Side-chain swaps in an antibody Fv against a DUF4902 domain-containing protein

The target is a DUF4902 domain-containing protein from Sphingomonadaceae: MRSHLEFRSGALRDPPATALRGELLARQLMIGLPAQGYRIKNVVAEDWGWCVAVDNPGFALWIGCGALVGHDDGHLCFIHPSKPRLWTWMGRVDARETVDRLASALESCIRRSGVAHHLRWWSEEEVKAGRR

The starting Fv, with heavy (H:) and light (L:) chains each numbered sequentially, is: VH: QVQLTESGPGLVAPSQSLSITCTVSGFDLIYYAVHWVRQPPGKGLEWLVVIYMLNMKAYNSALKSRLSISKDNSKSQVFLKMNSLQTDDTAMYYCARLGLHVYWGQGTTLTVSS VL: DIELTQSPATLSVTPGDSVSLSCRASQSIYKHLHWYQQKSHESPRLLIKYASQLVSGIPSRFSGSGSGTDFTLSINSVETEDFGMYFCQQSKSEPYTFGGGTKLEIK

In silico complex, binder last:
Amino acid sequence: MRSHLEFRSGALRDPPATALRGELLARQLMIGLPAQGYRIKNVVAEDWGWCVAVDNPGFALWIGCGALVGHDDGHLCFIHPSKPRLWTWMGRVDARETVDRLASALESCIRRSGVAHHLRWWSEEEVKAGRR
Amino acid sequence: QVQLTESGPGLVAPSQSLSITCTVSGFDLIYYAVHWVRQPPGKGLEWLVVIYMLNMKAYNSALKSRLSISKDNSKSQVFLKMNSLQTDDTAMYYCARLGLHVYWGQGTTLTVSS
Amino acid sequence: DIELTQSPATLSVTPGDSVSLSCRASQSIYKHLHWYQQKSHESPRLLIKYASQLVSGIPSRFSGSGSGTDFTLSINSVETEDFGMYFCQQSKSEPYTFGGGTKLEIK
Repeated sequence: MRSHLEFRSGALRDPPATALRGELLARQLMIGLPAQGYRIKNVVAEDWGWCVAVDNPGFALWIGCGALVGHDDGHLCFIHPSKPRLWTWMGRVDARETVDRLASALESCIRRSGVAHHLRWWSEEEVKAGRR
Repeated sequence: QVQLTESGPGLVAPSQSLSITCTVSGFDLIYYAVHWVRQPPGKGLEWLVVIYMLNMKAYNSALKSRLSISKDNSKSQVFLKMNSLQTDDTAMYYCARLGLHVYWGQGTTLTVSS
Repeated sequence: DIELTQSPATLSVTPGDSVSLSCRASQSIYKHLHWYQQKSHESPRLLIKYASQLVSGIPSRFSGSGSGTDFTLSINSVETEDFGMYFCQQSKSEPYTFGGGTKLEIK
């Protein structure tokens, strides 16, 4: 299951004075995801950047927007949930189809910008094991 | 609530290796970087190393030949190793999150003595 | 590496005095400068982030200013609880670095 997306883009580079990287990327998603039928629930700051929460029945669904360390033009997105099944108030729910659709929508937003390159997806298992 | 807790050997002989564990709770290591910082008695803070969510790492330039860092995401643990200890490696060792919100562990004392 | 130089090394004051602590970076770090307080036998406590943003729960007598290479932490009307060590730290680039510290002590 697609969990983390890294890519490079000079056009989405936050100004050097920006306290919290990932702001321009989050703004792009605030435009691109609604164009694909998603409703943005909120956008909040986190240690790693900006959390873009998306309306979803049954469980929390959000995209983190942050920096890819070591690269001024490096970007990292990640999707919650990162696990295929969740415990909810209604019991265990399968998140795979919902996450896969959002991962495709996210990639489409990034590719349509025309300014992104070196796109690479990571599963949660790959993240836990480190880069392969 | 976010917590970081260091555990280490306390006392180590010179030339031996240090292994210190940081156990975290209240956050997932797949989303957050963890830093190590030390403080010799009566002295300032010295940043040692960071491990990022995709296992990218960065090291203190003067110490990088002796340092290694790893983590086990499933155990919520970060591991610091330092080789070839000398008496001037005696310090309090902290793990920390140093982002938008800052959280420090309580620290663990390492004494390097014959 | 980005070097941070704190001055003065020691600042002796009477409660009620107002003080300023300096931190100078060896190259521009924009606003990626943070100020910590540390009392004996405690972990560092963040006071100011990103040069001038007061952390929630920190008294308003603390303030930070500066950008680029020159930064200042100001304490308006020092209280007895403010005595201790103060460190600046940069997060512009790895390795992160701390200043050498300023000791604020009672005169």

All structures here are modeled, and every effect on binding is an estimate that no experiment has tested.

Round 1. The binder is modified by H:N55F, and its predicted affinity rises sharply. In CDR-H2, the asparagine touches only target G130, whereas the phenylalanine lies against K128, A129 and G130. The larger ring probably helps by covering more of this helix end. Elsewhere, H:Y31 gains a hydrogen bond to the backbone of target I79, and H:I30 leaves target E124. This variant becomes the baseline.

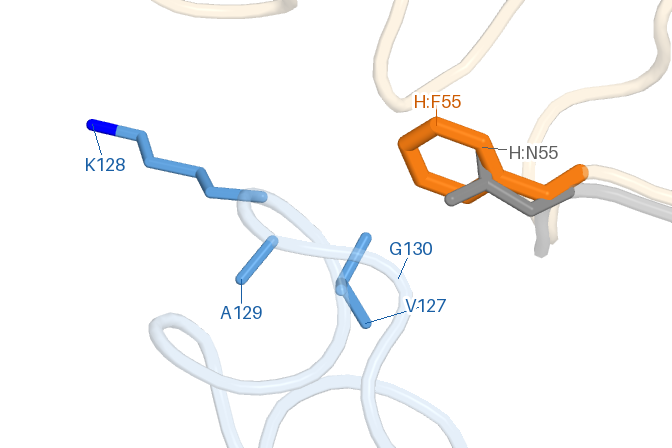
H:N55F is shown with the old side chain in gray, the new one in orange, and target V127, K128, A129 and G130 in blue. Dashes in these pictures mark polar contacts in a single prediction; only those that persist from model to model count as bonds in the text.

Round 2. The binder bearing H:L100R and L:Y50S is predicted to engage the target far less tightly than the baseline does. In CDR-H3, the arginine stays against target A45 and E46 and rests on D47, but loses the leucine's nonpolar contact with L20. In CDR-L2, the serine only grazes target A19, on which the tyrosine rests. H:Y31 and L:H32 also lose hydrogen bonds to the target backbone. The two effects cannot be separated, and neither swap is kept.

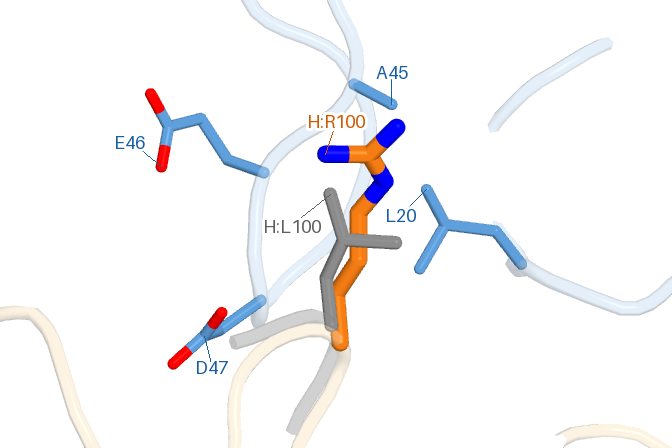
H:L100R is shown beside target L20, A45, E46 and D47.

Round 3. The variant with H:Y31L and L:H32N is likely to bind far less avidly than the baseline. The CDR-H1 leucine still meets target W62 and F78, but contact with H4 and hydrogen bonds to W48 and I79 disappear. The CDR-L1 asparagine loses the histidine's bonds to the backbone of target P16 and T18 and scarcely reaches A19. Either set of losses could contribute, and the baseline stands.

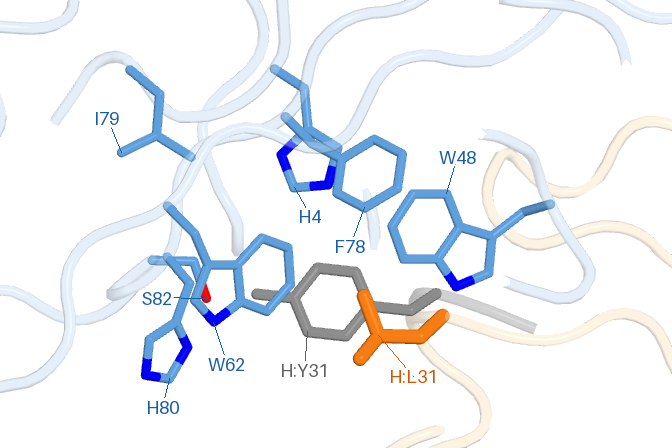
H:Y31L is shown among target H4, W48, W62, F78 and I79.

Round 4. What H:Y31F produces in the model is weaker binding. Without the hydroxyl, the ring cannot hydrogen-bond to the backbone of target I79, and of its other target partners only F78 remains. H:I30 and H:L54 also lose their hold on target H4. The hydroxyl may help seat the ring, and the tyrosine is retained.

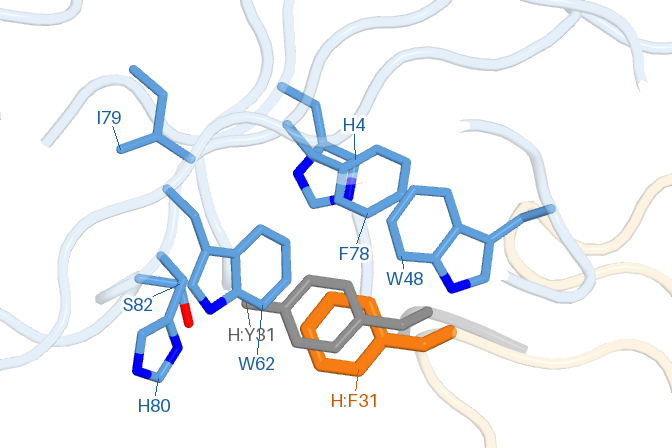
H:Y31F is shown among target H4, W48, W62, F78 and I79.

Round 5. The swap L:Y30P modifies CDR-L1, and computed affinity falls. The tyrosine lies across target P16 and A17, while the proline reaches only A17. Aromatic rings pair well with prolines, so losing target P16 is a plausible cause, although a stiffened binder loop could also matter. The swap is dropped.

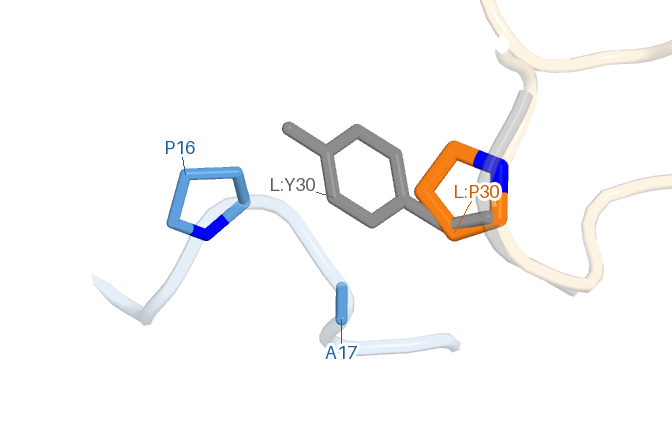
L:Y30P is shown next to target P16 and A17.

Round 6. The binder bearing H:G99R is expected to engage the target more tightly than the baseline does. The CDR-H3 glycine hardly meets target D47, whereas the arginine settles against it. No salt bridge appears, but added surface and a positive charge near this acidic loop may outweigh the loss of the H:L100 backbone hydrogen bond to D47. The swap joins the baseline.

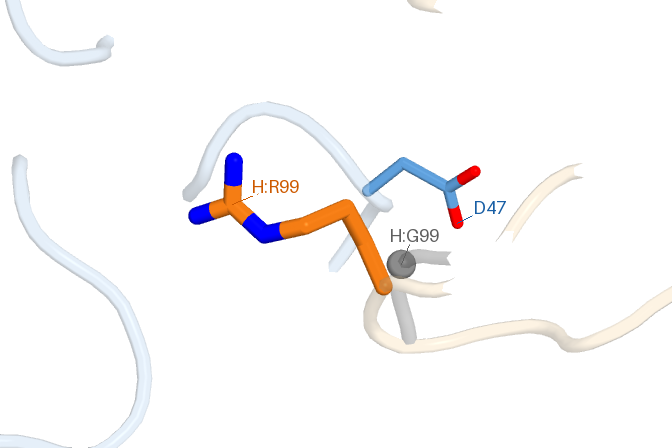
H:G99R is shown with target D47.

Round 7. The H:Y32R variant is likely to bind much less avidly than the baseline. The CDR-H1 tyrosine hydrogen-bonds to target E46 and lies against E46, D47 and W48. The arginine forms a salt bridge with E46 and keeps D47 but gives up W48, while neighboring H:Y31 loses target W48 and I79. A charge pair apparently cannot replace the ring's fit, so the tyrosine stays.

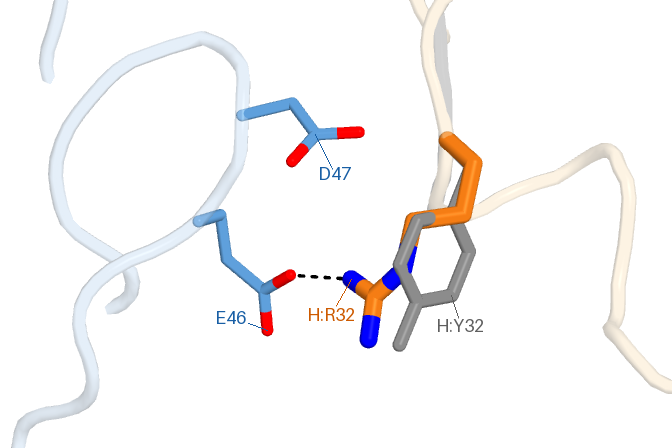
H:Y32R is shown near target E46 and D47, with the old binder laid onto the new pose.

Round 8. What L:H32N and L:E94Y together produce is tighter predicted binding. The asparagine gives up a hydrogen bond to the backbone of target T18 and most contact with A19. In CDR-L3, a glutamate with no stable partner becomes a tyrosine resting on target V69. H:M53 also gains target W48, and H:M56 gains target L68. The added nonpolar contact may explain the gain, but neither swap is tested alone. Both enter the baseline.

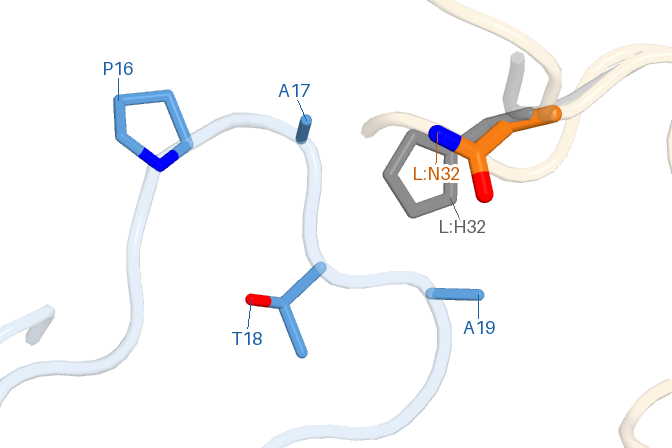
L:H32N is shown beside target P16, A17, T18 and A19.

Round 9. The binder is modified through H:Y32L and H:R97Q, and its modeled affinity falls steeply. The leucine loses the hydrogen bond to target E46 and only brushes D47 and W48. In CDR-H3, the glutamine replaces a salt bridge to target D47 with a neutral hydrogen bond. The binder shifts, bringing H:I30 onto target W62 and H80 and taking H:Y31 off H4 and F78. Both swaps are discarded.

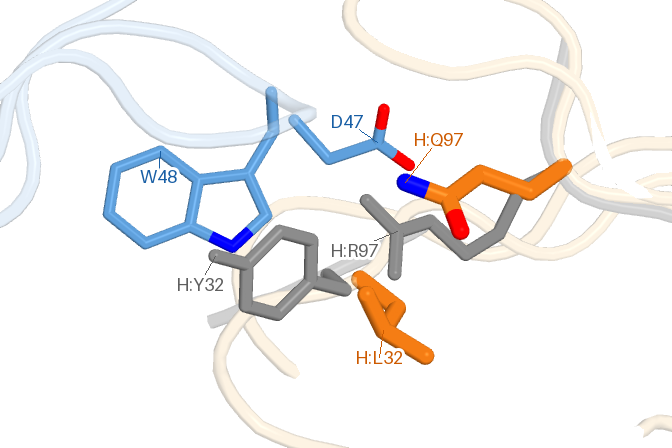
H:Y32L and H:R97Q are shown near target D47 and W48, with the old binder laid onto the new pose.

Round 10. The binder bearing H:Y31F, now made on the updated baseline, is predicted to engage the target less tightly. This time the ring keeps its contacts with target H4, W48, W62 and F78, and only the hydrogen bond to the I79 backbone disappears. This points more directly than round 4 to the value of the hydroxyl. The baseline is unchanged.

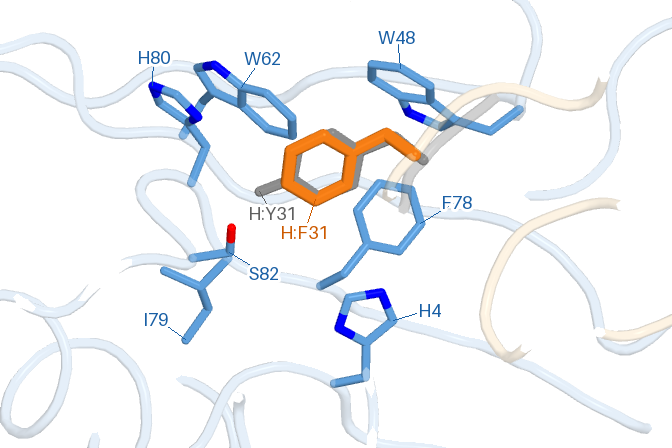
H:Y31F is shown with target H4, W48, W62, F78 and I79.

Round 11. The H:R97N variant is likely to bind far less avidly than the baseline. The arginine forms a salt bridge with target D47, which a short, neutral asparagine cannot supply. That loss is a reasonable explanation, but the variant cannot be placed reliably on the target, so its contacts are unknown. The arginine is kept.

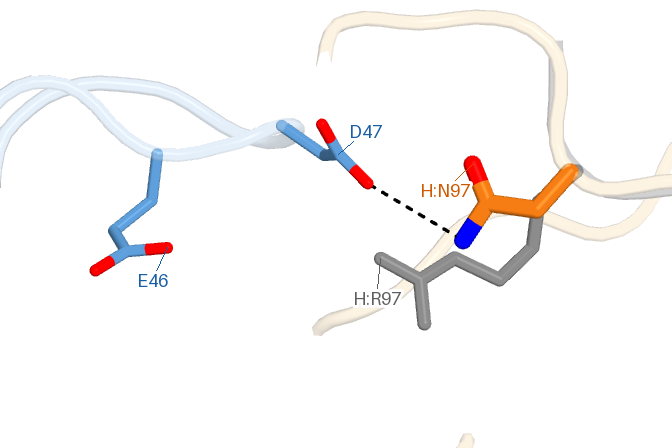
H:R97N is shown with target E46 and D47.

Round 12. What H:F55N and H:M56L produce is much weaker computed binding. The restored asparagine touches target G130 but not A129, and the adjacent leucine keeps target V69 but not L68. H:Y31 and H:L54 also lose target H4. The result agrees with round 1, although the methionine swap may share responsibility. Neither is carried forward.

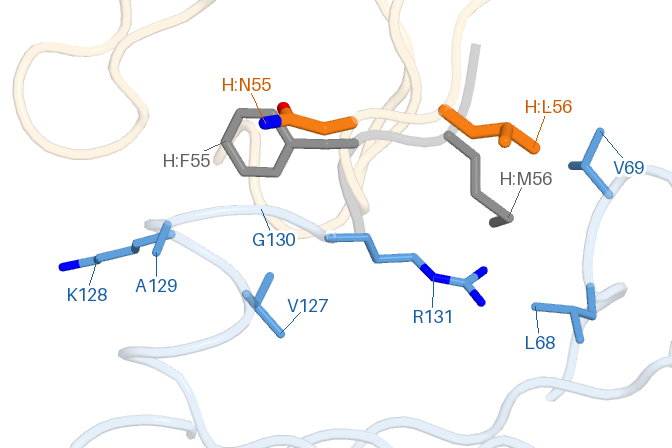
H:F55N and H:M56L are shown near target L68, V69, A129 and G130.

Round 13. With H:L100K as the modification, predicted affinity falls. The lysine meets the same target residues as the leucine, L20, A45 and E46, and H:R99 even gains a hydrogen bond to the backbone of target D47. The contacts therefore do not explain the decline. A cost for partly burying a charge would fit both this round and round 2. The leucine remains.

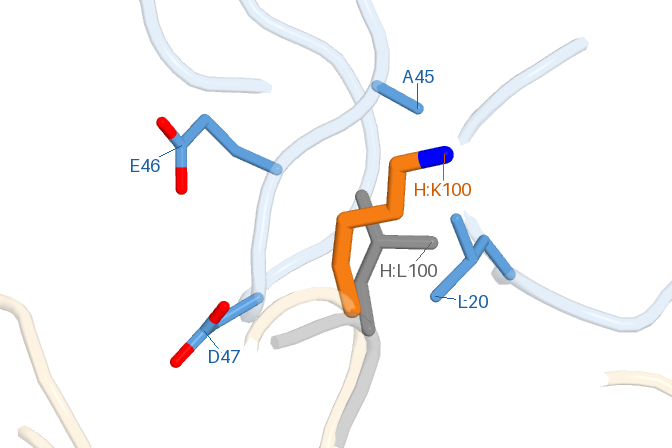
H:L100K is shown beside target L20, A45, E46 and D47.

Round 14. The binder bearing L:Y50I is expected to engage the target about as tightly as the baseline does. The tyrosine rests on target A19, while the isoleucine finds no lasting partner. This contact seems to contribute little, which suggests, without proving, that H:L100R matters more in round 2. The swap is not adopted.

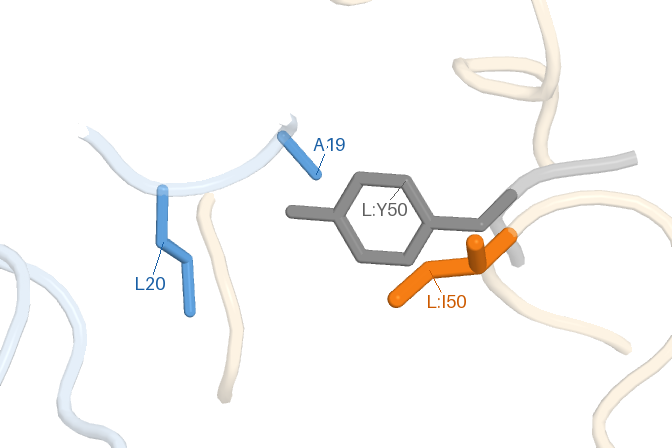
L:Y50I is shown next to target A19 and L20.

Round 15. The variant with H:R99Y and L:Y30R is likely to bind far less avidly than the baseline. The swaps remove the positive charge beside target D47 and the ring over target P16 and A17. The model gives no dependable placement for this variant, so neither its contacts nor each swap's share can be established. The baseline stands.

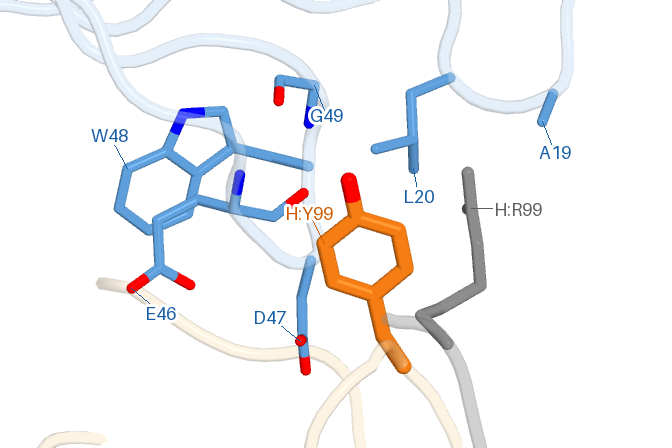
H:R99Y is shown near target E46, D47 and W48, with the variant laid onto the earlier design's pose.

The best design carries H:N55F, H:G99R, L:H32N and L:E94Y. Its interface is modeled with confidence, and it is predicted to bind far more tightly than the starting Fv.

Its sequence is: VH: QVQLTESGPGLVAPSQSLSITCTVSGFDLIYYAVHWVRQPPGKGLEWLVVIYMLFMKAYNSALKSRLSISKDNSKSQVFLKMNSLQTDDTAMYYCARLRLHVYWGQGTTLTVSS VL: DIELTQSPATLSVTPGDSVSLSCRASQSIYKNLHWYQQKSHESPRLLIKYASQLVSGIPSRFSGSGSGTDFTLSINSVETEDFGMYFCQQSKSYPYTFGGGTKLEIK

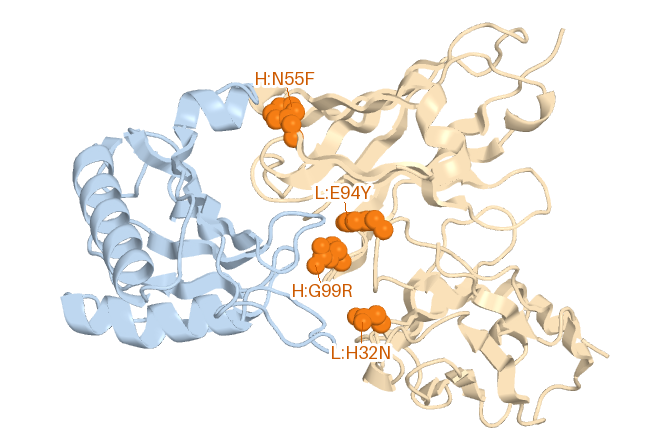
The final complex is shown with the target in pale blue, the binder in pale orange, and side chains that differ from the start as orange spheres.

The predictions favor an interface carried mainly by the heavy chain. At the target's E46–W48 loop, they favor arginines at H:97 and H:99 beside D47, a tyrosine at H:32 that bonds to E46 and reaches W48, and a nonpolar leucine at H:100 against L20 and A45. H:31 is best as tyrosine, with its ring among the target's aromatic residues and its hydroxyl on the I79 backbone. At H:55, phenylalanine is preferred over target A129 and G130.

On the light chain, the predictions favor tyrosine at L:30 across target P16 and A17, and tyrosine at L:94 on target V69 when paired with asparagine at L:32, while L:50 tolerates isoleucine. They argue against removing the H:Y31 hydroxyl, neutralizing H:R97, or placing positive charges at H:32 or H:100 simply because acidic target residues lie nearby.